Designing a minibinder for a helix-turn-helix transposase domain

This site poses a mixed chemical problem. One part is an exposed strand, whose backbone wants a partner strand and whose side chains are by turns greasy and positively charged. Beside it lie helices that carry large aromatic rings, with polar and acidic residues among them. A binder must satisfy all of this at once, without burying a charge that has no partner.

The target is a putative helix-turn-helix domain of a transposase from Bacilli. The binder is a 75-residue minibinder.

Target sequence: MTLKGIRLRIYPNKEQQLKIKLNFSYNWFVWNQMLNMMITRYENNPQATFLNAFALNNLLPTLKSYYHWLKEAEITSLQVTNHDLVEAYKKFFKKTRSITQV
Starting binder sequence: SPPERAALRGAVISLLLELLDEMENKEDAERLRESLRESDPVVTEISEGNYEVVFTMPAGTRVILPNVEAETFPV

Everything here, structures and outcomes alike, is computed; nothing has been measured in a laboratory.

In the starting model, the binder's helix 1 lies against target helices bearing Phe24, Trp28 and Trp31. Its strands 2 and 3 pair with the target strand from Leu3 to Ile10, and its Glu52 and Glu71 form salt bridges with target Arg7 and Arg9. This design is the first incumbent, and each candidate is compared with the incumbent of its moment.

The first candidate has isoleucine in place of Arg9 and alanine in place of Glu18, both on helix 1. Arg9 rests on target Val80 and forms a salt bridge with Asp84; Glu18 forms one with Lys19. Predicted binding is weaker, and the incumbent stays. Ile9 only grazes Asp84, and Ala18 has no lasting contact. Two lost charge pairs are a likely reason.

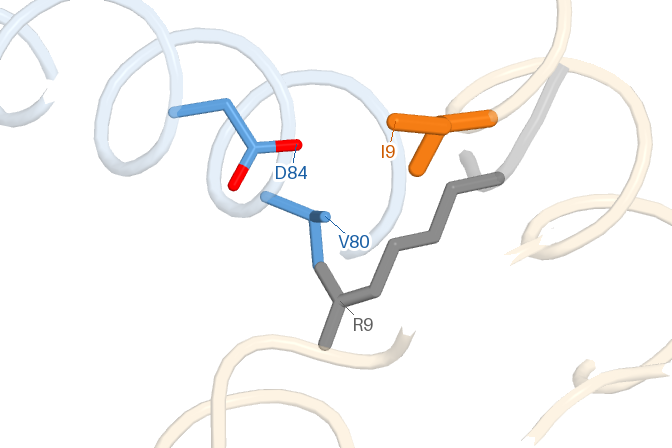
Close-up of isoleucine (orange) in place of Arg9 (gray) on the binder, with target Val80 and Asp84 in blue. Only one of the repeated predictions is pictured each time, with dashes for its possible hydrogen bonds; some don't hold up in repeat predictions, and the text doesn't count them.

The second candidate has threonine in place of Ser14 on helix 1 and glycine in place of Ala59 in a loop. Ser14 lies lightly against target Asn23 and Ser77, while Ala59 pairs with Thr2 through its backbone and touches Thr2 and Lys4. The swaps are predicted to destabilize the complex severely, so neither is kept. The model settles on no reliable arrangement, which leaves no contacts from which to argue a cause.

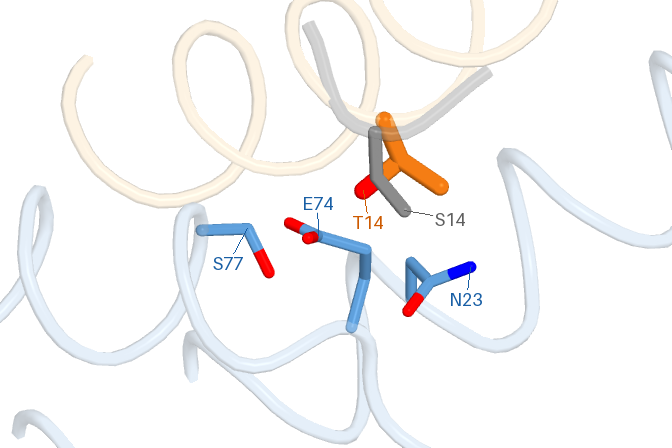
Close-up of threonine in place of Ser14 on the binder, near target Asn23, Glu74 and Ser77.

Next come alanine in place of Gly10 and aspartate in place of Val12, both on helix 1, with alanine in place of Val53 on strand 2. Gly10 sits close to target Asn27 and Ser77, Val12 brushes Ile10, and Val53 pairs with Leu8 through its backbone. Predicted binding is reduced, and the incumbent stands. Ala53 keeps its pairing and Ala10 gains contacts, but the neighboring Ala11 no longer touches Ile20 or Phe24. That lost greasy contact may matter, though the picture is mixed.

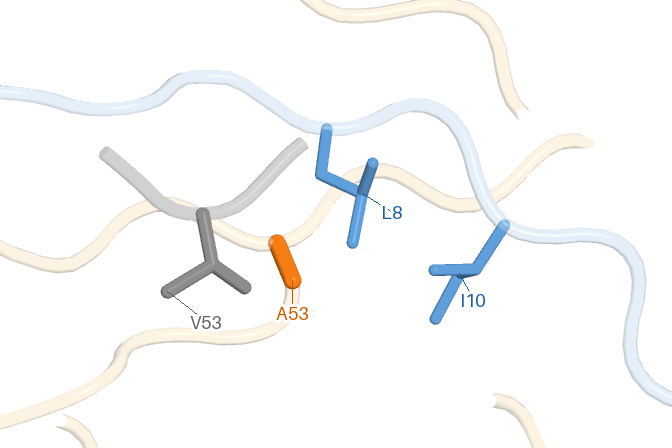
Close-up of alanine in place of Val53 on the binder, near target Leu8 and Ile10.

The fourth candidate combines glycine in place of Pro3 and glutamine in place of Leu19, on helix 1, with valine in place of Thr56 on strand 2. Pro3 leans on target Trp28 and Trp31, Leu19 skims Ile10 and Gln16, and Thr56 lies near Lys4 and Gly5. Predicted binding is stronger, and all three swaps enter the incumbent. Gly3 touches the tryptophans only lightly, while Val56 now meets Leu3. That greasy contact may help, but the three swaps came together and none can claim the credit.

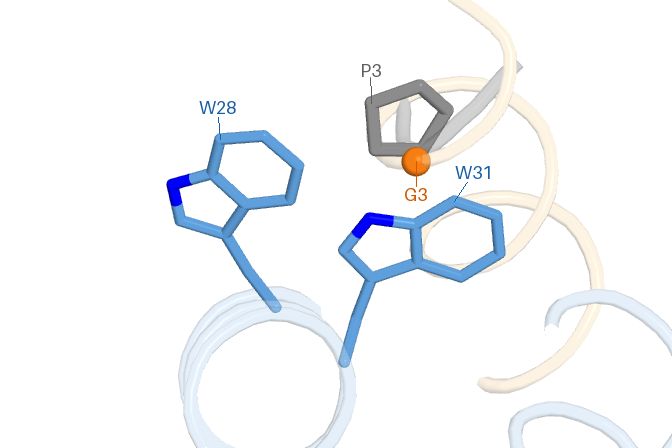
Close-up of glycine in place of Pro3 on the binder, near target Trp28 and Trp31.

Against this new incumbent, phenylalanine stands in place of Arg9, tyrosine in place of Glu52 on strand 2, and lysine in place of Val75 in the end loop. Arg9 bridges to target Asp84, Glu52 bridges to Arg7 and Arg9, and Val75 covers Leu3 and Lys4. Predicted binding is far weaker, and the swaps are dropped. Phe9 finds no stable partner, Tyr52 touches both arginines without a charge to offer them, and Lys75 just reaches Gly5. Lost charge pairing is the likeliest common thread.

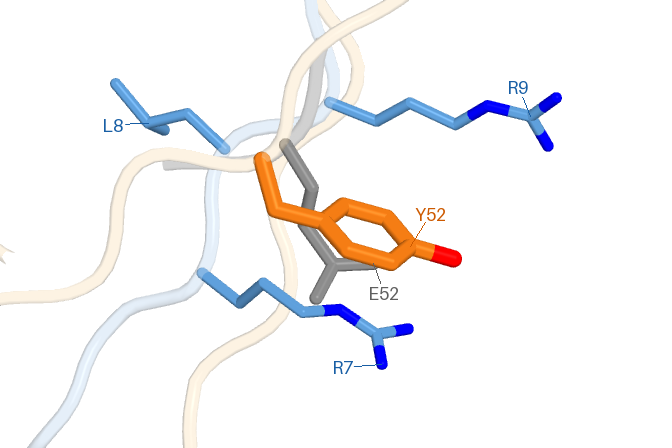
Close-up of tyrosine in place of Glu52 on the binder, near target Arg7, Leu8 and Arg9.

Strand 3 takes all three swaps of the next candidate: phenylalanine in place of Val68, glycine in place of Thr72 and tyrosine in place of Phe73. Val68 touches target Leu8, Thr72 passes near Gly5 and Ile6, and Phe73 pairs with Gly5 through its backbone while covering Gly5, Ile6 and Arg7. The trio is predicted to destabilize the complex, so the incumbent remains. Tyr73 now pairs with Arg7 instead and rests on Arg9, while Phe68 reaches Ile10, Pro12 and Gln16. The altered strand pairing probably costs more than the new contacts return.

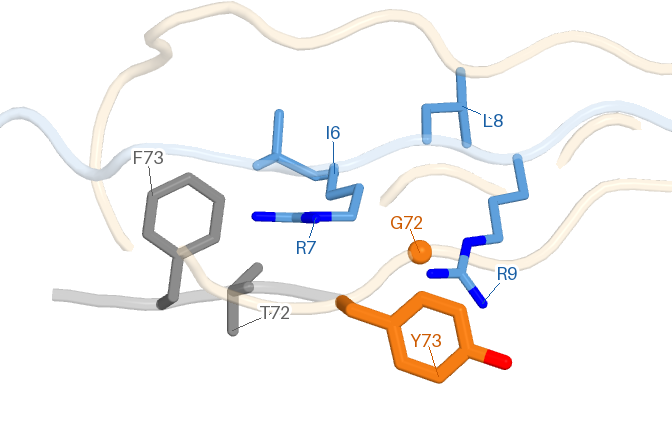
Close-up of tyrosine in place of Phe73 and glycine in place of Thr72, with the old binder laid onto the new pose, near target Ile6, Arg7, Leu8 and Arg9.

The seventh candidate has threonine in place of Pro2 at the start of helix 1, and methionine in place of both Gly49 and Ala59 in loops. Pro2 touches target Trp31, Gly49 comes near Pro12 and Gln17, and Ala59 pairs with and touches Thr2. Predicted binding is unchanged, and the swaps are not adopted. Thr2 of the binder still meets Trp31, Met49 gains Gln17, Ile20 and Lys21, and Met59 adds Leu3 and Lys4. The contacts do not explain why this extra reach earns nothing.

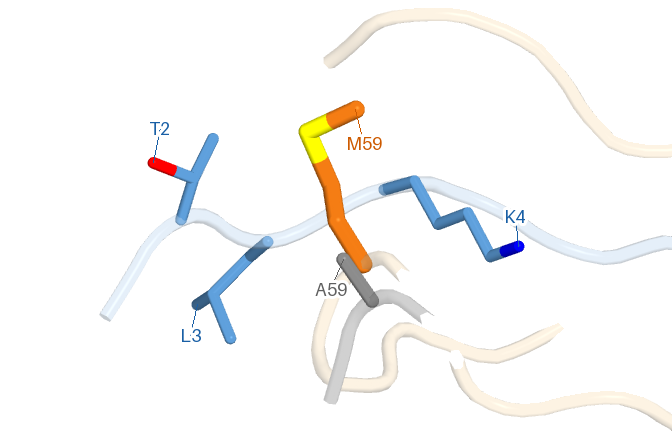
Close-up of methionine in place of Ala59 on the binder, near target Thr2, Leu3 and Lys4.

Then methionine replaces Ala7 on helix 1, histidine stands in place of Arg9, and tyrosine in place of Ala59. Ala7 nestles among target Phe24, Asn27 and Trp28; Arg9 holds its salt bridge with Asp84; Ala59 is at Thr2. Predicted binding drops sharply, and the incumbent is kept. Met7 meets the same three residues, but the binder's Glu4 and Leu8 lose Phe24, and His9 holds nothing. The missing salt bridge probably contributes, and the bulkier residue 7 may crowd its neighbors.

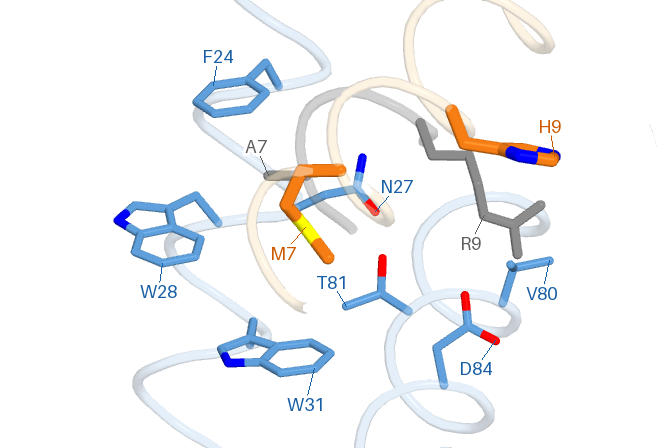
Close-up of methionine in place of Ala7 and histidine in place of Arg9 on the binder, near target Phe24, Asn27, Trp28, Trp31, Val80, Thr81 and Asp84.

Another candidate puts alanine in place of Gly3, phenylalanine in place of Leu17 on helix 1, and leucine in place of Phe55 on strand 2. Gly3 lies near target Trp28 and Trp31, Leu17 touches Thr76, and Phe55 pairs with Ile6 and covers Ile6 and Leu8. Predicted binding is about the same, so nothing changes hands. Leu55 keeps every one of those contacts, plausibly because both side chains are greasy. Phe17 adds Glu74 and Ala3 meets Trp31, while Glu4, Ala6 and Leu16 each give up a contact.

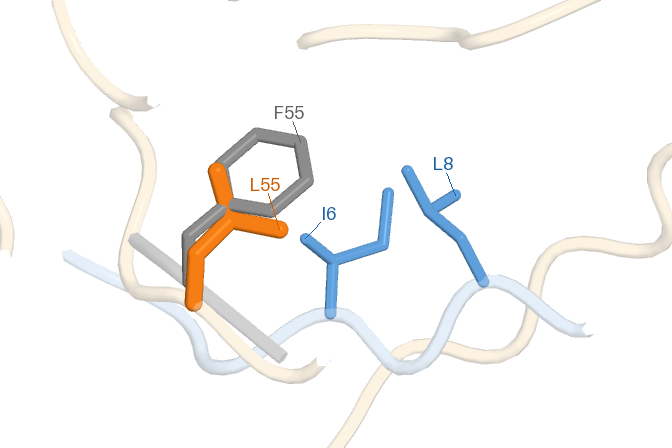
Close-up of leucine in place of Phe55 on the binder, near target Ile6 and Leu8.

The tenth candidate has isoleucine in place of Ala7, histidine in place of Asn50 on strand 2, and aspartate in place of Glu71 on strand 3. Ala7 touches target Phe24, Asn27 and Trp28, Asn50 touches Tyr11, and Glu71 pairs with Arg7 and bridges to Arg7 and Arg9. Predicted binding is weaker, and the incumbent holds. Ile7 gains Trp31 and Thr81, yet Pro2, Glu4 and Leu8 each lose an aromatic contact. Asp71, one carbon shorter, keeps only the Arg7 bridge. Crowding at position 7 is again a possible reason.

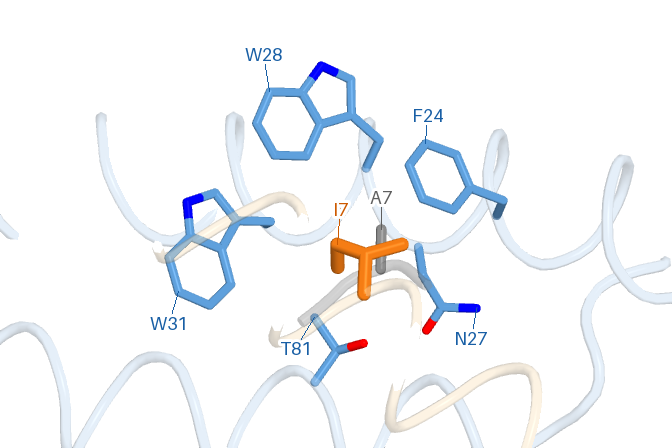
Close-up of isoleucine in place of Ala7 on the binder, near target Phe24, Asn27, Trp28, Trp31 and Thr81.

Two helix 1 swaps follow: leucine in place of Ser14 and arginine in place of Leu17. Ser14 hydrogen-bonds to target Asn23 and touches Glu74, and Leu17 rests on Thr76. Predicted binding is improved, and both swaps join the incumbent. Leu14 gives up the hydrogen bond but covers Asn23, Glu74 and Ser77, while Arg17 has no settled contact. The larger side chain at position 14 probably helps, although the pair was never separated.

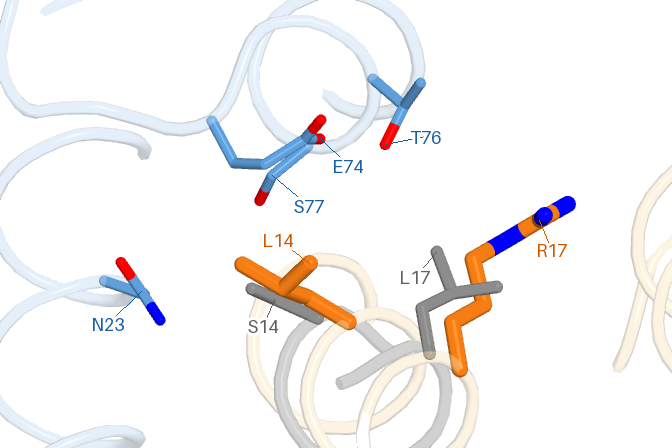
Close-up of leucine in place of Ser14 and arginine in place of Leu17 on the binder, near target Asn23, Glu74, Thr76 and Ser77.

The next candidate places arginine at two sites, in place of Asp21 on helix 1 and in place of Thr44 on strand 1. Neither old residue contacts the target. Predicted binding is unchanged, and the swaps are left out. The new arginines touch nothing on the target either, which fits the flat result.

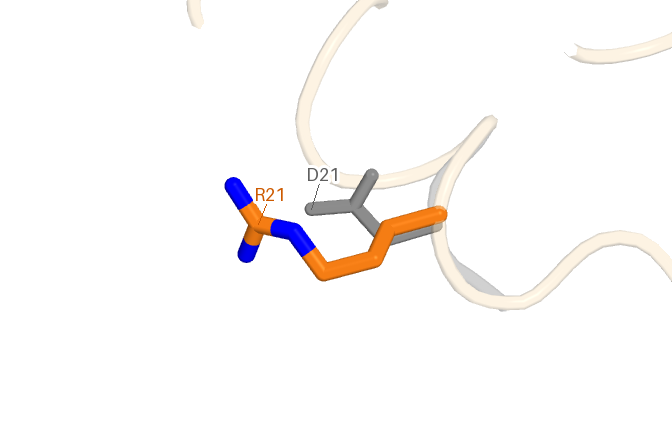
Close-up of arginine in place of Asp21 on the binder, with no target residue close enough to be drawn.

Now alanine stands in place of Gly10 and lysine in place of Tyr51 on strand 2. The backbone of Gly10 hydrogen-bonds to target Ser77; Tyr51 pairs with Ile10 and covers Pro12 and Ile20. The pair is predicted to destabilize the complex badly, and the incumbent stays. The whole pose shifts: Lys51 loses its pairing and makes only glancing contacts, though Arg17 gains a salt bridge with Glu74. A charged chain is probably a poor substitute for an aromatic ring here, but Ala10 may share the blame.

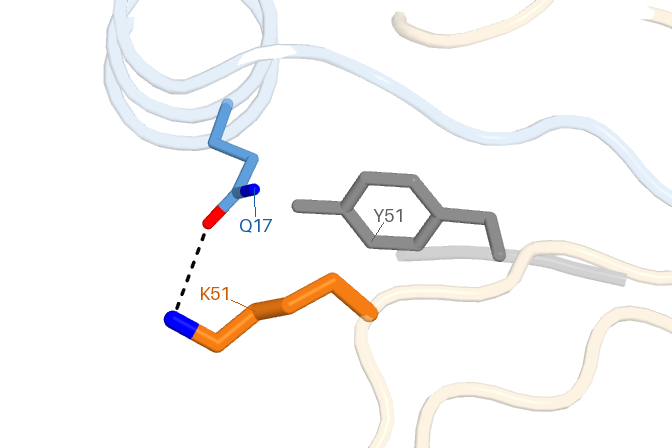
Close-up of lysine in place of Tyr51, with the old binder laid onto the new pose, near target Gln17.

On helix 2, arginine takes the place of Glu27 and leucine the place of Arg31. Both old residues sit clear of the target. Predicted binding is unchanged, and neither swap is carried on. The new side chains also stay clear, which likely accounts for the result, even though the binder's Asn67 loses a hydrogen bond to the backbone of Tyr11.

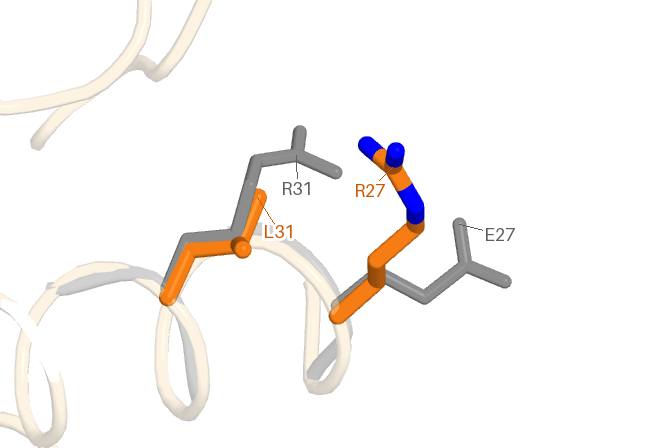
Close-up of arginine in place of Glu27 and leucine in place of Arg31 on the binder, with no target residue close enough to be drawn.

Arginine in place of Glu27 returns, this time beside leucine in place of Ile13 on helix 1. Neither old residue has a lasting target contact. Once more predicted binding holds level, and the incumbent is retained. Leu13 just reaches Val80 and Arg27 reaches nothing, so little at the interface has changed.

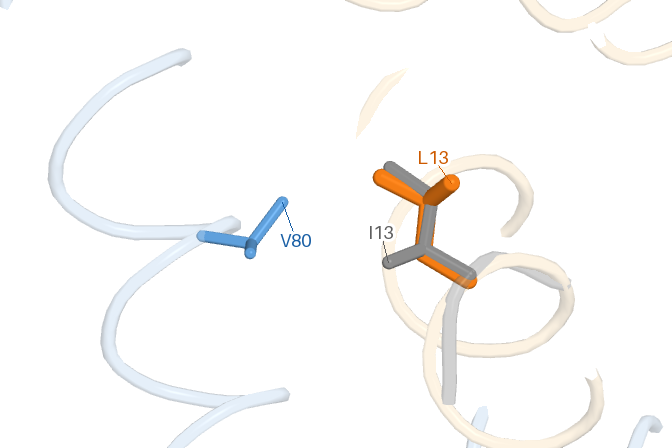
Close-up of leucine in place of Ile13 on the binder, near target Val80.

The sixteenth candidate has tyrosine in place of Pro58 on strand 2 and serine in place of Glu71. Pro58 covers target Met1; Glu71 pairs with Arg7 and bridges to Arg7 and Arg9. Predicted binding is about the same, and the swaps are set aside. Tyr58 adds Leu3, while Ser71 keeps the backbone pairing but neither salt bridge. Glu52 still bridges to both arginines and now also rests on Arg9, which may soften the loss.

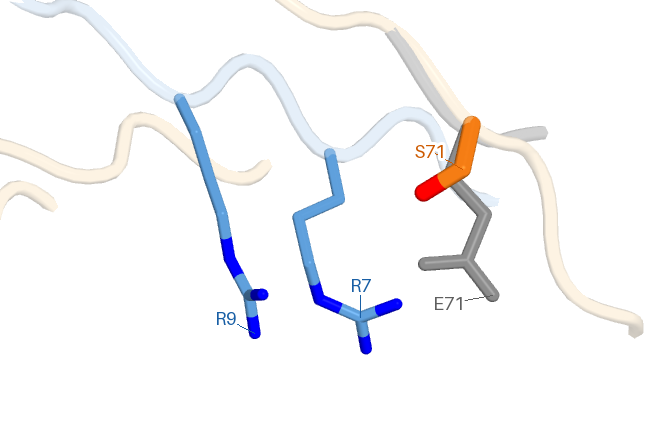
Close-up of serine in place of Glu71 on the binder, near target Arg7 and Arg9.

Isoleucine in place of Leu14 and valine in place of Thr72 come next. Leu14 covers target Asn23, Glu74 and Ser77, and Thr72 lies near Lys4, Gly5 and Ile6. Predicted binding is far weaker, so Leu14 and Thr72 remain. Ile14 loses Asn23, and Val72 touches Lys4. Isoleucine is as greasy as leucine but differently branched, so shape may matter; still, these small contact changes hardly explain so large a fall.

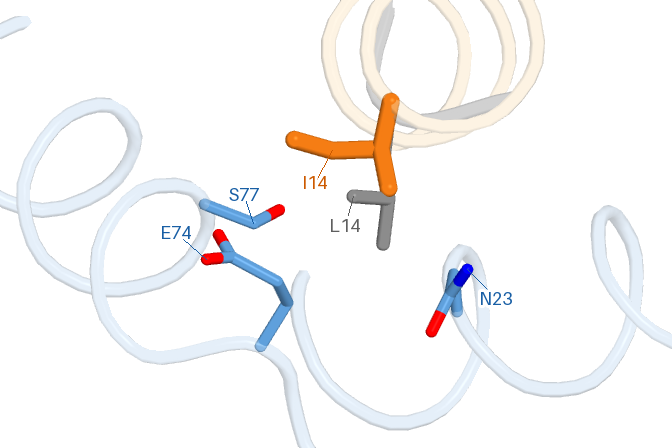
Close-up of isoleucine in place of Leu14 on the binder, near target Asn23, Glu74 and Ser77.

The following candidate has isoleucine in place of Leu8 on helix 1, phenylalanine in place of Tyr51, and lysine in place of Glu69 on strand 3. Leu8 touches target Phe24, Tyr51 pairs with Ile10 and covers Pro12 and Ile20, and Glu69 pairs with Arg9 and hydrogen-bonds to Tyr11. Predicted binding is reduced, and the incumbent survives. Ile8 keeps Phe24, Phe51 loses Pro12, and Lys69 loses the hydrogen bond to Tyr11. Lost polar contact around Tyr11 is a plausible cause, with the three swaps unseparated.

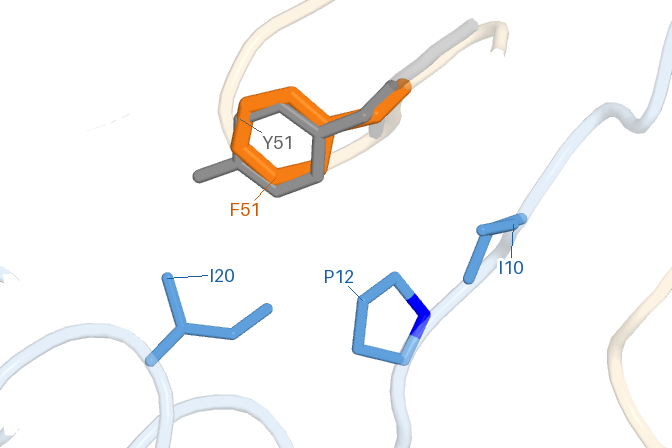
Close-up of phenylalanine in place of Tyr51 on the binder, near target Ile10, Pro12 and Ile20.

The last candidate has asparagine in place of Ala7, leucine in place of Val63 in a loop, and methionine in place of Phe73. Ala7 touches target Phe24, Asn27 and Trp28, Val63 covers Ile6 and Leu8, and Phe73 pairs with Gly5 and covers Gly5, Ile6 and Arg7. Predicted binding is much weaker, and the swaps are rejected. Asn7 loses Trp28, Leu63 touches its partners more lightly, and Met73 loses Ile6. Weaker greasy contact is the likely theme.

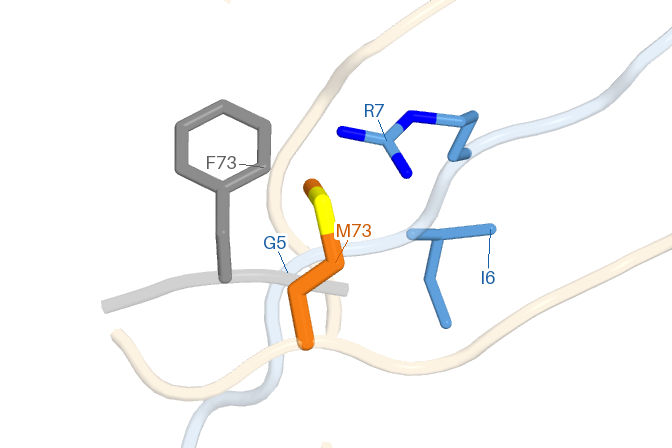
Close-up of methionine in place of Phe73 on the binder, near target Gly5, Ile6 and Arg7.

The best design overall is therefore the incumbent formed at the eleventh candidate. It carries Gly3, Leu14, Arg17, Gln19 and Val56, and is predicted to bind far more strongly than the starting design.

Final binder sequence: SPGERAALRGAVILLLREQLDEMENKEDAERLRESLRESDPVVTEISEGNYEVVFVMPAGTRVILPNVEAETFPV

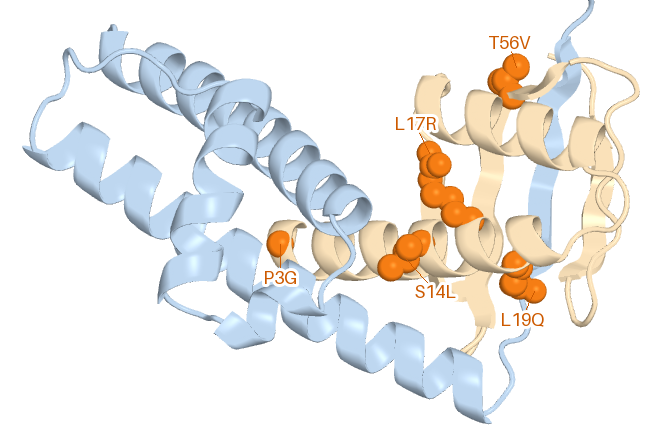
The whole final complex, with the target in pale blue, the binder in pale orange, and the side chains that differ from the start as orange spheres.

What does this target want from a binder? The predictions favor a helix set against its aromatic helices and two strands paired along Leu3 to Tyr11. On the helix, they favor arginine at position 9 to meet Asp84: isoleucine, phenylalanine and histidine all lose that bridge and all fare worse, though always in company. Position 7 favors small alanine, since methionine, isoleucine and asparagine each accompany a decline. Position 14 favors leucine over serine, threonine or isoleucine, again without an isolated test. Glycine at position 10 is best kept, as both candidates with alanine there do worse.

On the strands, the predictions favor tyrosine at 51 and phenylalanine at 73, while position 55 accepts leucine as well. An acid at 52 suits Arg7 and Arg9; the one at 71 looks less essential, since serine there came at no predicted cost. Positions 21, 27, 31 and 44 lie away from the target and offer little to gain. What to avoid is removing a charge that has a partner, crowding the aromatic patch, or disturbing the strand pairing. Extra contacts alone are no guarantee of stronger predicted binding.